Engineer: The binder covers a surface of helices and loops, with hydrophobic side chains among charged ones, on eukaryotic translation initiation factor 1 L homeolog.

The target sequence is: MSAIHNLQPFDPFANVSTGALWLPAGGEDSIHIRIQQRNGRKTLTTVQGIADAYDKKKLVKAFKKKFACNGTVVDHPEYGEVIQLQGDQRKNACQFLMEVGLAKEDQLKVHGF

The starting 90-residue minibinder is: GETLRQRLNRRVSRQVIREARRVMRRLGLSRKEIRRLARKVARNIKLGGRLIKRPADENDPEVVRAAAKLRRRMLMRRALEVIAAALKAQ

Analyst: Its second helix and the following loop meet the target around D52 to L59, while its first and third helices cover the target's N-terminal loop. Every structure and binding effect here is computed, not measured. Each design is compared with the parent sequence, meaning the best so far.

Engineer: Binder L80, in the third helix, rests against target F13, V16 and W22. What does L80E do?

Analyst: It is predicted to be neutral. The glutamate finds no steady partner, and binder L27 leaves target P12, so these contacts appear dispensable. Neutral mutations are not carried forward.

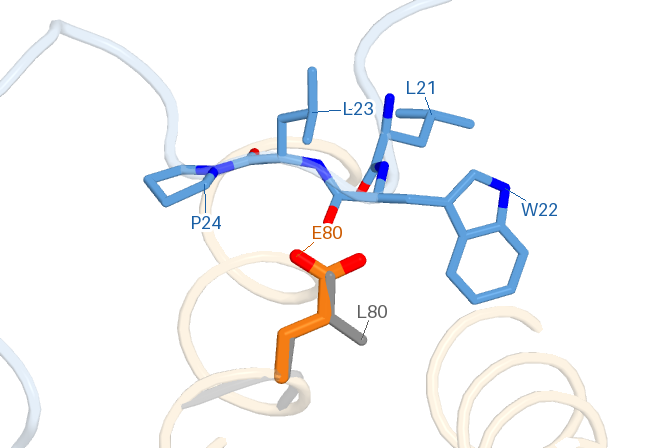
L80E near target W22 and P24, with the old binder laid onto the new pose, the old side chain gray, the new one orange and target residues blue. Dashes in these pictures mark polar contacts in a single prediction; some don't hold up in repeat predictions, and the text doesn't count them.

Engineer: In the first helix, binder L27 touches target P12. How about L27V?

Analyst: Predicted binding is about the same. The pose shifts and valine meets target F10 instead, while binder L51 gains target Y54 and binder L80 loses target V16. These exchanges may balance out.

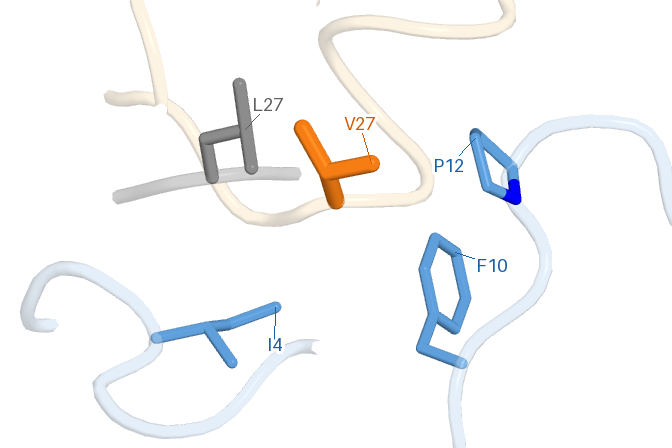
L27V with target I4, F10 and P12.

Engineer: Its neighbour R26 only grazes target F10 and P12. And R26K?

Analyst: That is predicted to be harmless. Lysine makes no lasting contact, and the shifted binder loses its contacts from L80 to target V16 and from E81 to target K104. The arginine probably contributes little.

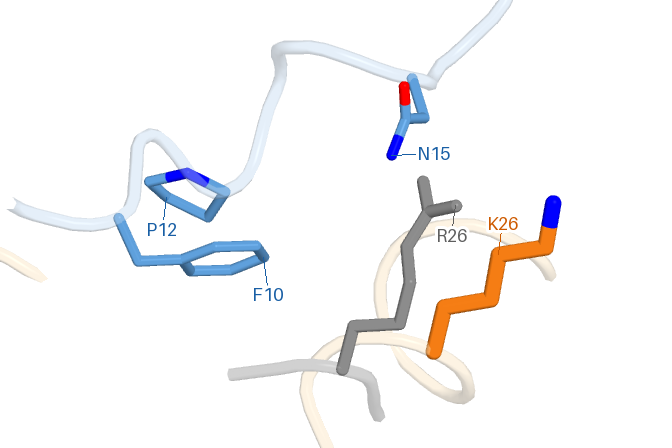
R26K with target F10, P12 and N15.

Engineer: L80G removes the binder side chain lying against target F13, V16 and W22. What follows?

Analyst: The predicted effect is neutral. The pose moves, and glycine just brushes target F13. Together with L80E, this suggests that the position can do without a large hydrophobic group.

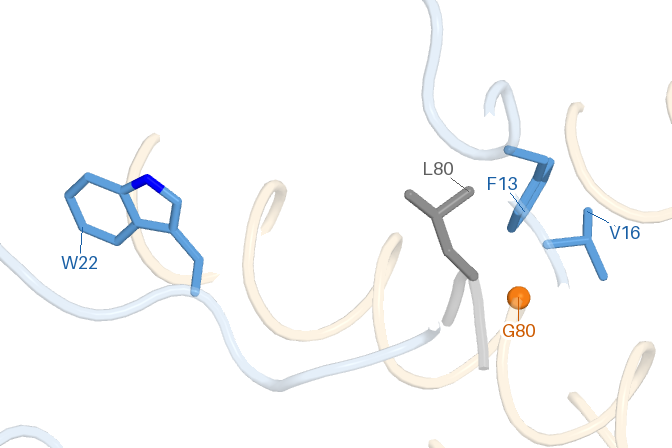
L80G with target F13, V16 and W22.

Engineer: Binder K53, in the loop, lies along target D52 to D55. It forms a salt bridge with D52, hydrogen bonds to that residue's backbone, and pairs backbones with A53. What about K53Y?

Analyst: Predicted binding is much weaker. No reliable pose emerges, so the new contacts are unknown. A bulky ring may fit poorly where the flexible lysine follows the target loop.

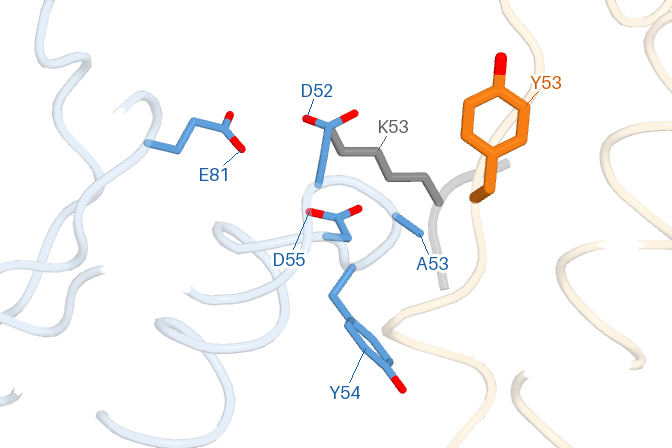
K53Y laid onto the earlier pose, with target D52 to D55 and E81.

Engineer: Binder L51, in the second helix, sits against target K58, L59 and V100, with a backbone hydrogen bond to D55. How does L51R fare?

Analyst: It is predicted to be strongly deleterious, and the binder cannot be placed with confidence. The likely problem is putting a positive charge into a largely hydrophobic site beside target K58.

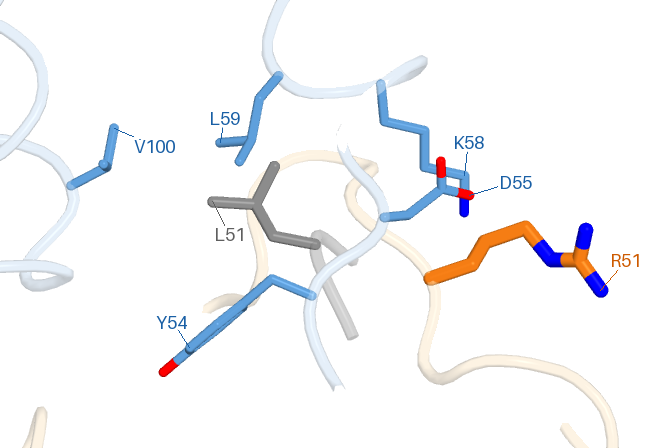
L51R laid onto the earlier pose, with target K58, L59 and V100.

Engineer: And L51S, replacing the same leucine against target K58, L59 and V100?

Analyst: Predicted binding is again far weaker, with no dependable pose. Serine is small and polar, so it probably leaves the hydrophobic site unfilled.

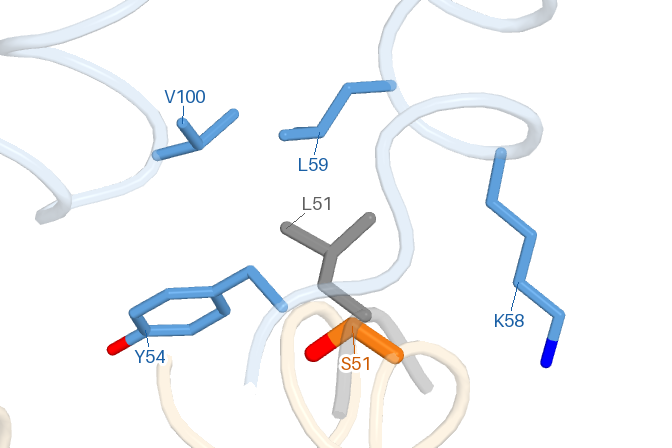
L51S laid onto the earlier pose, with target K58, L59 and V100.

Engineer: What does L51F do at that same site?

Analyst: It is predicted to be highly beneficial, and this design becomes the parent sequence. Phenylalanine keeps the leucine's contacts, including the backbone bond to target D55, and also reaches target A62 and L102. A larger nonpolar side chain seems to fill the pocket more completely, which fits the poor results for arginine and serine.

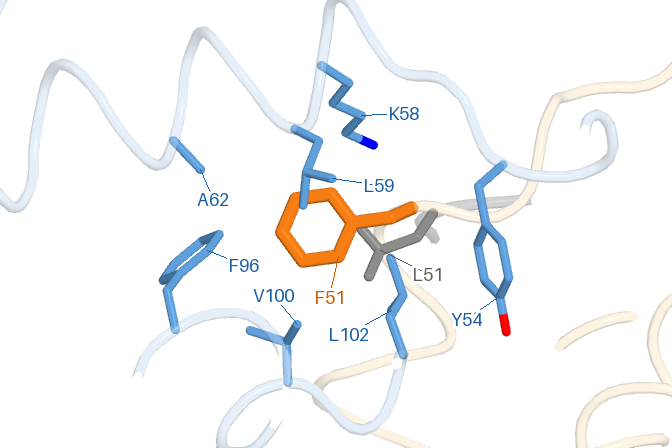
L51F with target K58, L59, A62, F96, V100 and L102.

Engineer: Binder M74, in the third helix, leans on target A53 and Y54. What about M74I?

Analyst: Predicted binding hardly changes. The pose shifts, and the shorter, branched isoleucine only skims both residues, so close packing here may matter little.

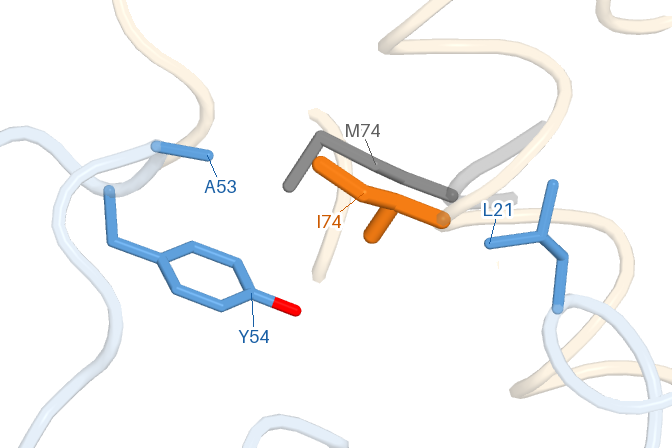
M74I with target L21, A53 and Y54.

Engineer: A turn along, binder R78 touches target G101 and hydrogen bonds to its backbone. And R78Y?

Analyst: That is predicted to be very harmful. Tyrosine still touches G101, but the hydrogen bond disappears and the pose moves, bringing binder V23 onto target F13. Arginine's long reach and hydrogen bond donors plausibly suit this stretch of backbone better.

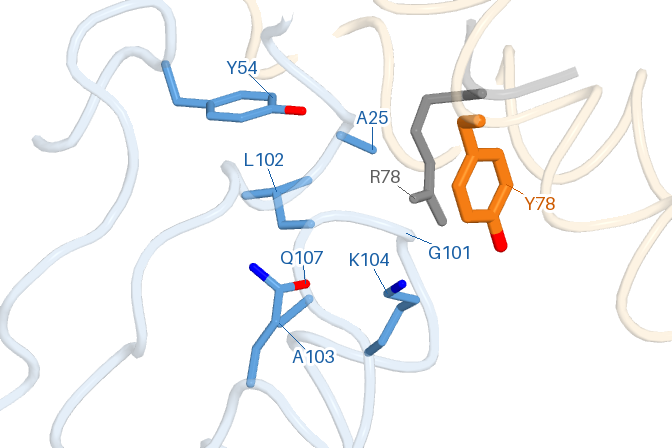
R78Y with target G101, L102 and K104.

Engineer: In the binder loop, I52 rests on target Y54. How does I52P do?

Analyst: Predicted binding is far weaker, and the pose is uncertain. Proline restricts the backbone and may distort the segment where binder residues 51 and 53 hydrogen bond to the target.

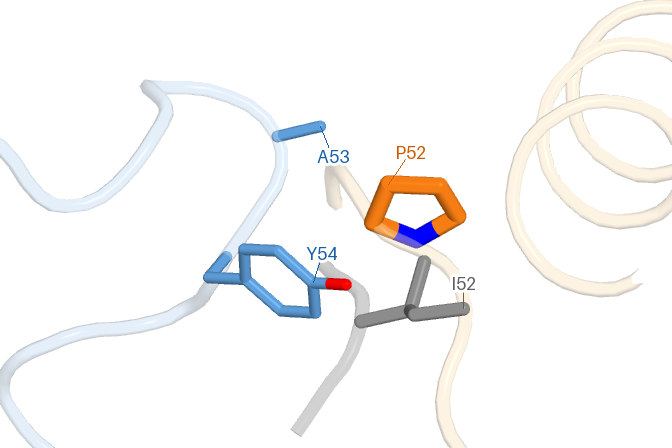
I52P laid onto the earlier pose, with target A53 and Y54.

Engineer: Binder R50, in the second helix, hydrogen bonds through its backbone to target K58. What does R50M change?

Analyst: It is predicted to be neutral. Methionine keeps that bond, which presumably needs no particular side chain.

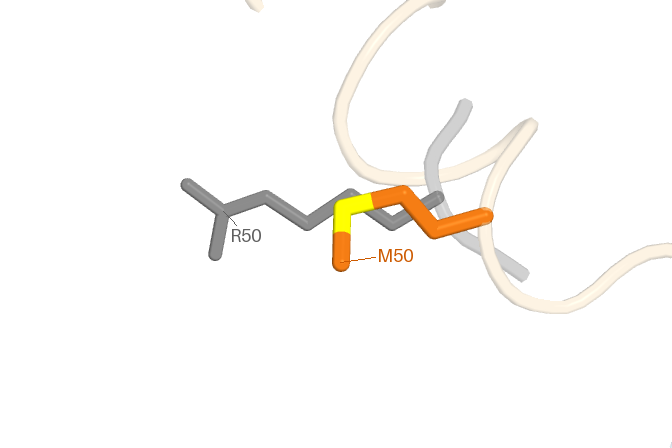
R50M, with no target residue close enough to be drawn.

Engineer: In the same helix, binder G48 shares a backbone hydrogen bond with target V100. What about G48L?

Analyst: Predicted binding is much stronger, so G48L joins L51F in the parent sequence. The pose shifts and the backbone bond gives way to leucine packing against target Y54 and L102. Binder F51 also reaches target F96, and binder R73 meets target W22. Covering more hydrophobic surface probably outweighs the lost bond.

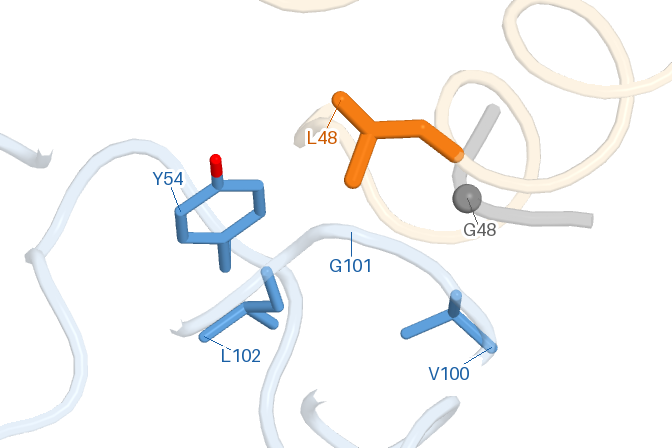
G48L with target Y54, V100, G101 and L102.

Engineer: Binder K53 still runs along target D52 to D55, with its salt bridge and hydrogen bonds. How does K53A fare?

Analyst: It is predicted to be harmless. Alanine keeps the backbone bond to target A53 and touches Y54, although the D52 interactions go and binder R73 leaves target W22. The backbone pairing may matter more than the charge, which would make bulk the likelier problem with tyrosine.

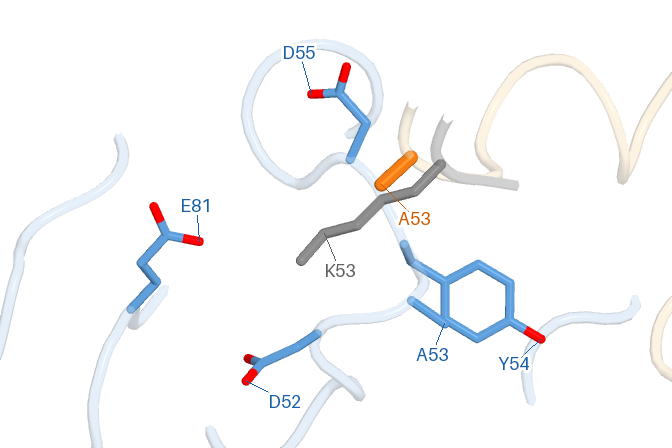
K53A with target D52 to D55 and E81.

Engineer: I52V shortens the binder side chain that rests on target Y54. What is the result?

Analyst: Predicted binding stays level. Valine only brushes target A53 and Y54, and binder R26 loses target F10. Set beside proline, this suggests that backbone shape matters more here than snug packing.

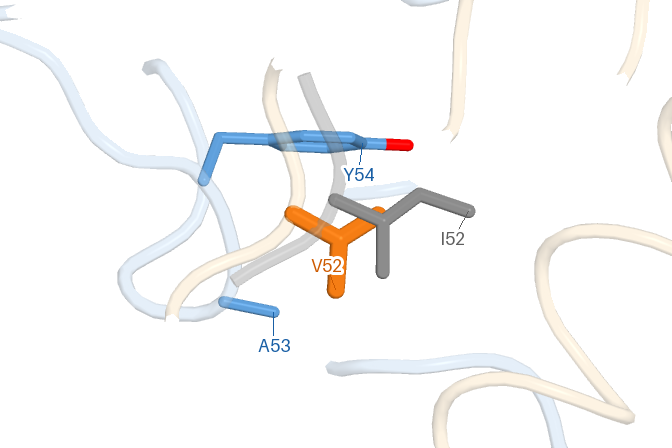
I52V with target A53 and Y54.

Engineer: And K53W, replacing the binder lysine along target D52 to D55?

Analyst: That is predicted to be deleterious. Tryptophan holds only target A53, through packing and the backbone bond. The pose shifts, separating binder I52 from target Y54 and binder R26 from target F10. As with tyrosine, a large ring seems hard to accommodate.

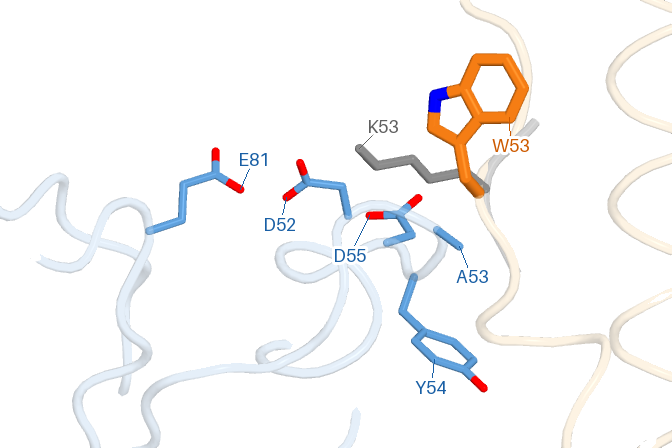
K53W with target D52 to D55 and E81.

Engineer: Binder R73, in the third helix, lies against target W22. What does R73F do?

Analyst: Predicted binding is much weaker. The complex rearranges, with phenylalanine on target G101. Binder E62 bonds to the backbone of target D52, and binder K69 to target E28 and the L102 backbone. Meanwhile, binder R26, L27 and M74 lose target F10, P12 and A53, respectively. The rearrangement is a likelier cause than losing W22 alone, since K53A also loses that contact.

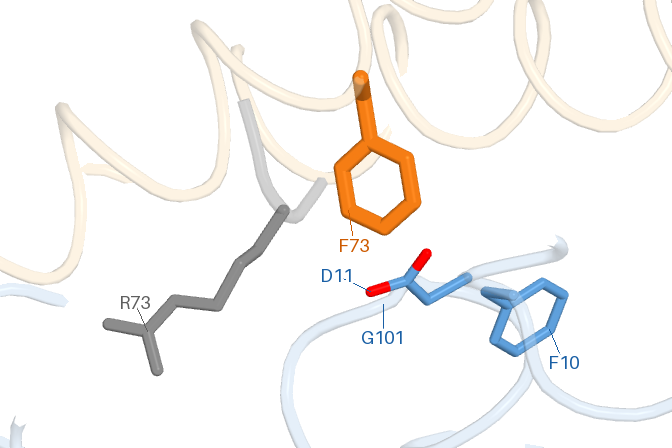
R73F with target F10, D11 and G101, the old binder laid onto the new pose.

Engineer: What about L27E, where the binder leucine touches target P12?

Analyst: The mutation is predicted to be neutral. Glutamate meets target I4 in a shifted pose, while binder R26 loses target F10 and binder L80 loses target F13 and V16. This end of the target appears to accept several arrangements.

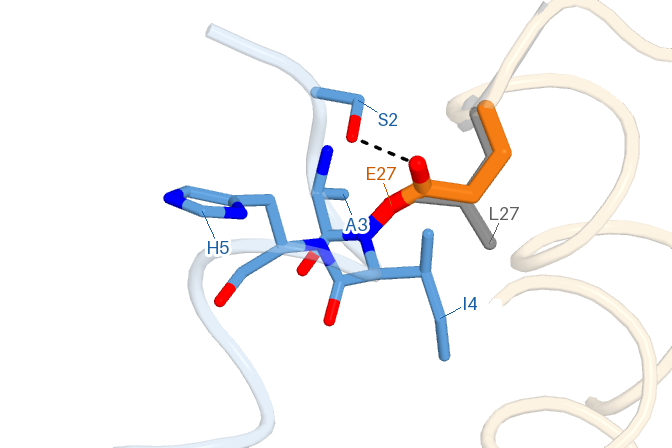
L27E with target S2 to H5, the old binder laid onto the new pose.

Engineer: Which design comes out best overall?

Analyst: The one carrying G48L and L51F, which has a confidently modelled interface and far stronger predicted binding than the start.

Its sequence is: GETLRQRLNRRVSRQVIREARRVMRRLGLSRKEIRRLARKVARNIKLLGRFIKRPADENDPEVVRAAAKLRRRMLMRRALEVIAAALKAQ

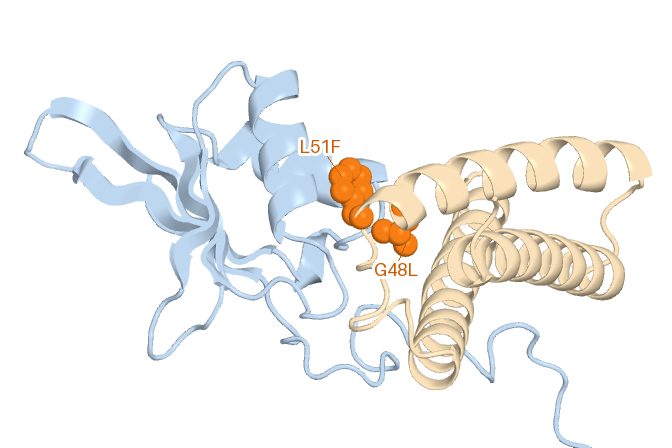
The whole final complex, with the target pale blue, the binder pale orange and the G48L and L51F side chains as orange spheres.

Engineer: So what does this target want from a binder?

Analyst: The predictions favor large hydrophobic side chains on the binder's second helix: phenylalanine at 51, in the pocket formed by target K58, L59, A62, F96 and V100, and leucine at 48, against target Y54 and L102. Beside them, binder 51 and 53 pair their backbones with target D55 and A53. Isoleucine or valine suits binder 52, and lysine or alanine suits 53. In the third helix, the predictions favor keeping arginine at 73 and 78.

Binder positions 26, 27, 50, 74 and 80 tolerate the mutations tried, without predicted gain. The binder changes to avoid, by these predictions, are a charged or small polar residue at 51, proline at 52, and aromatic replacements at 53, 73 or 78.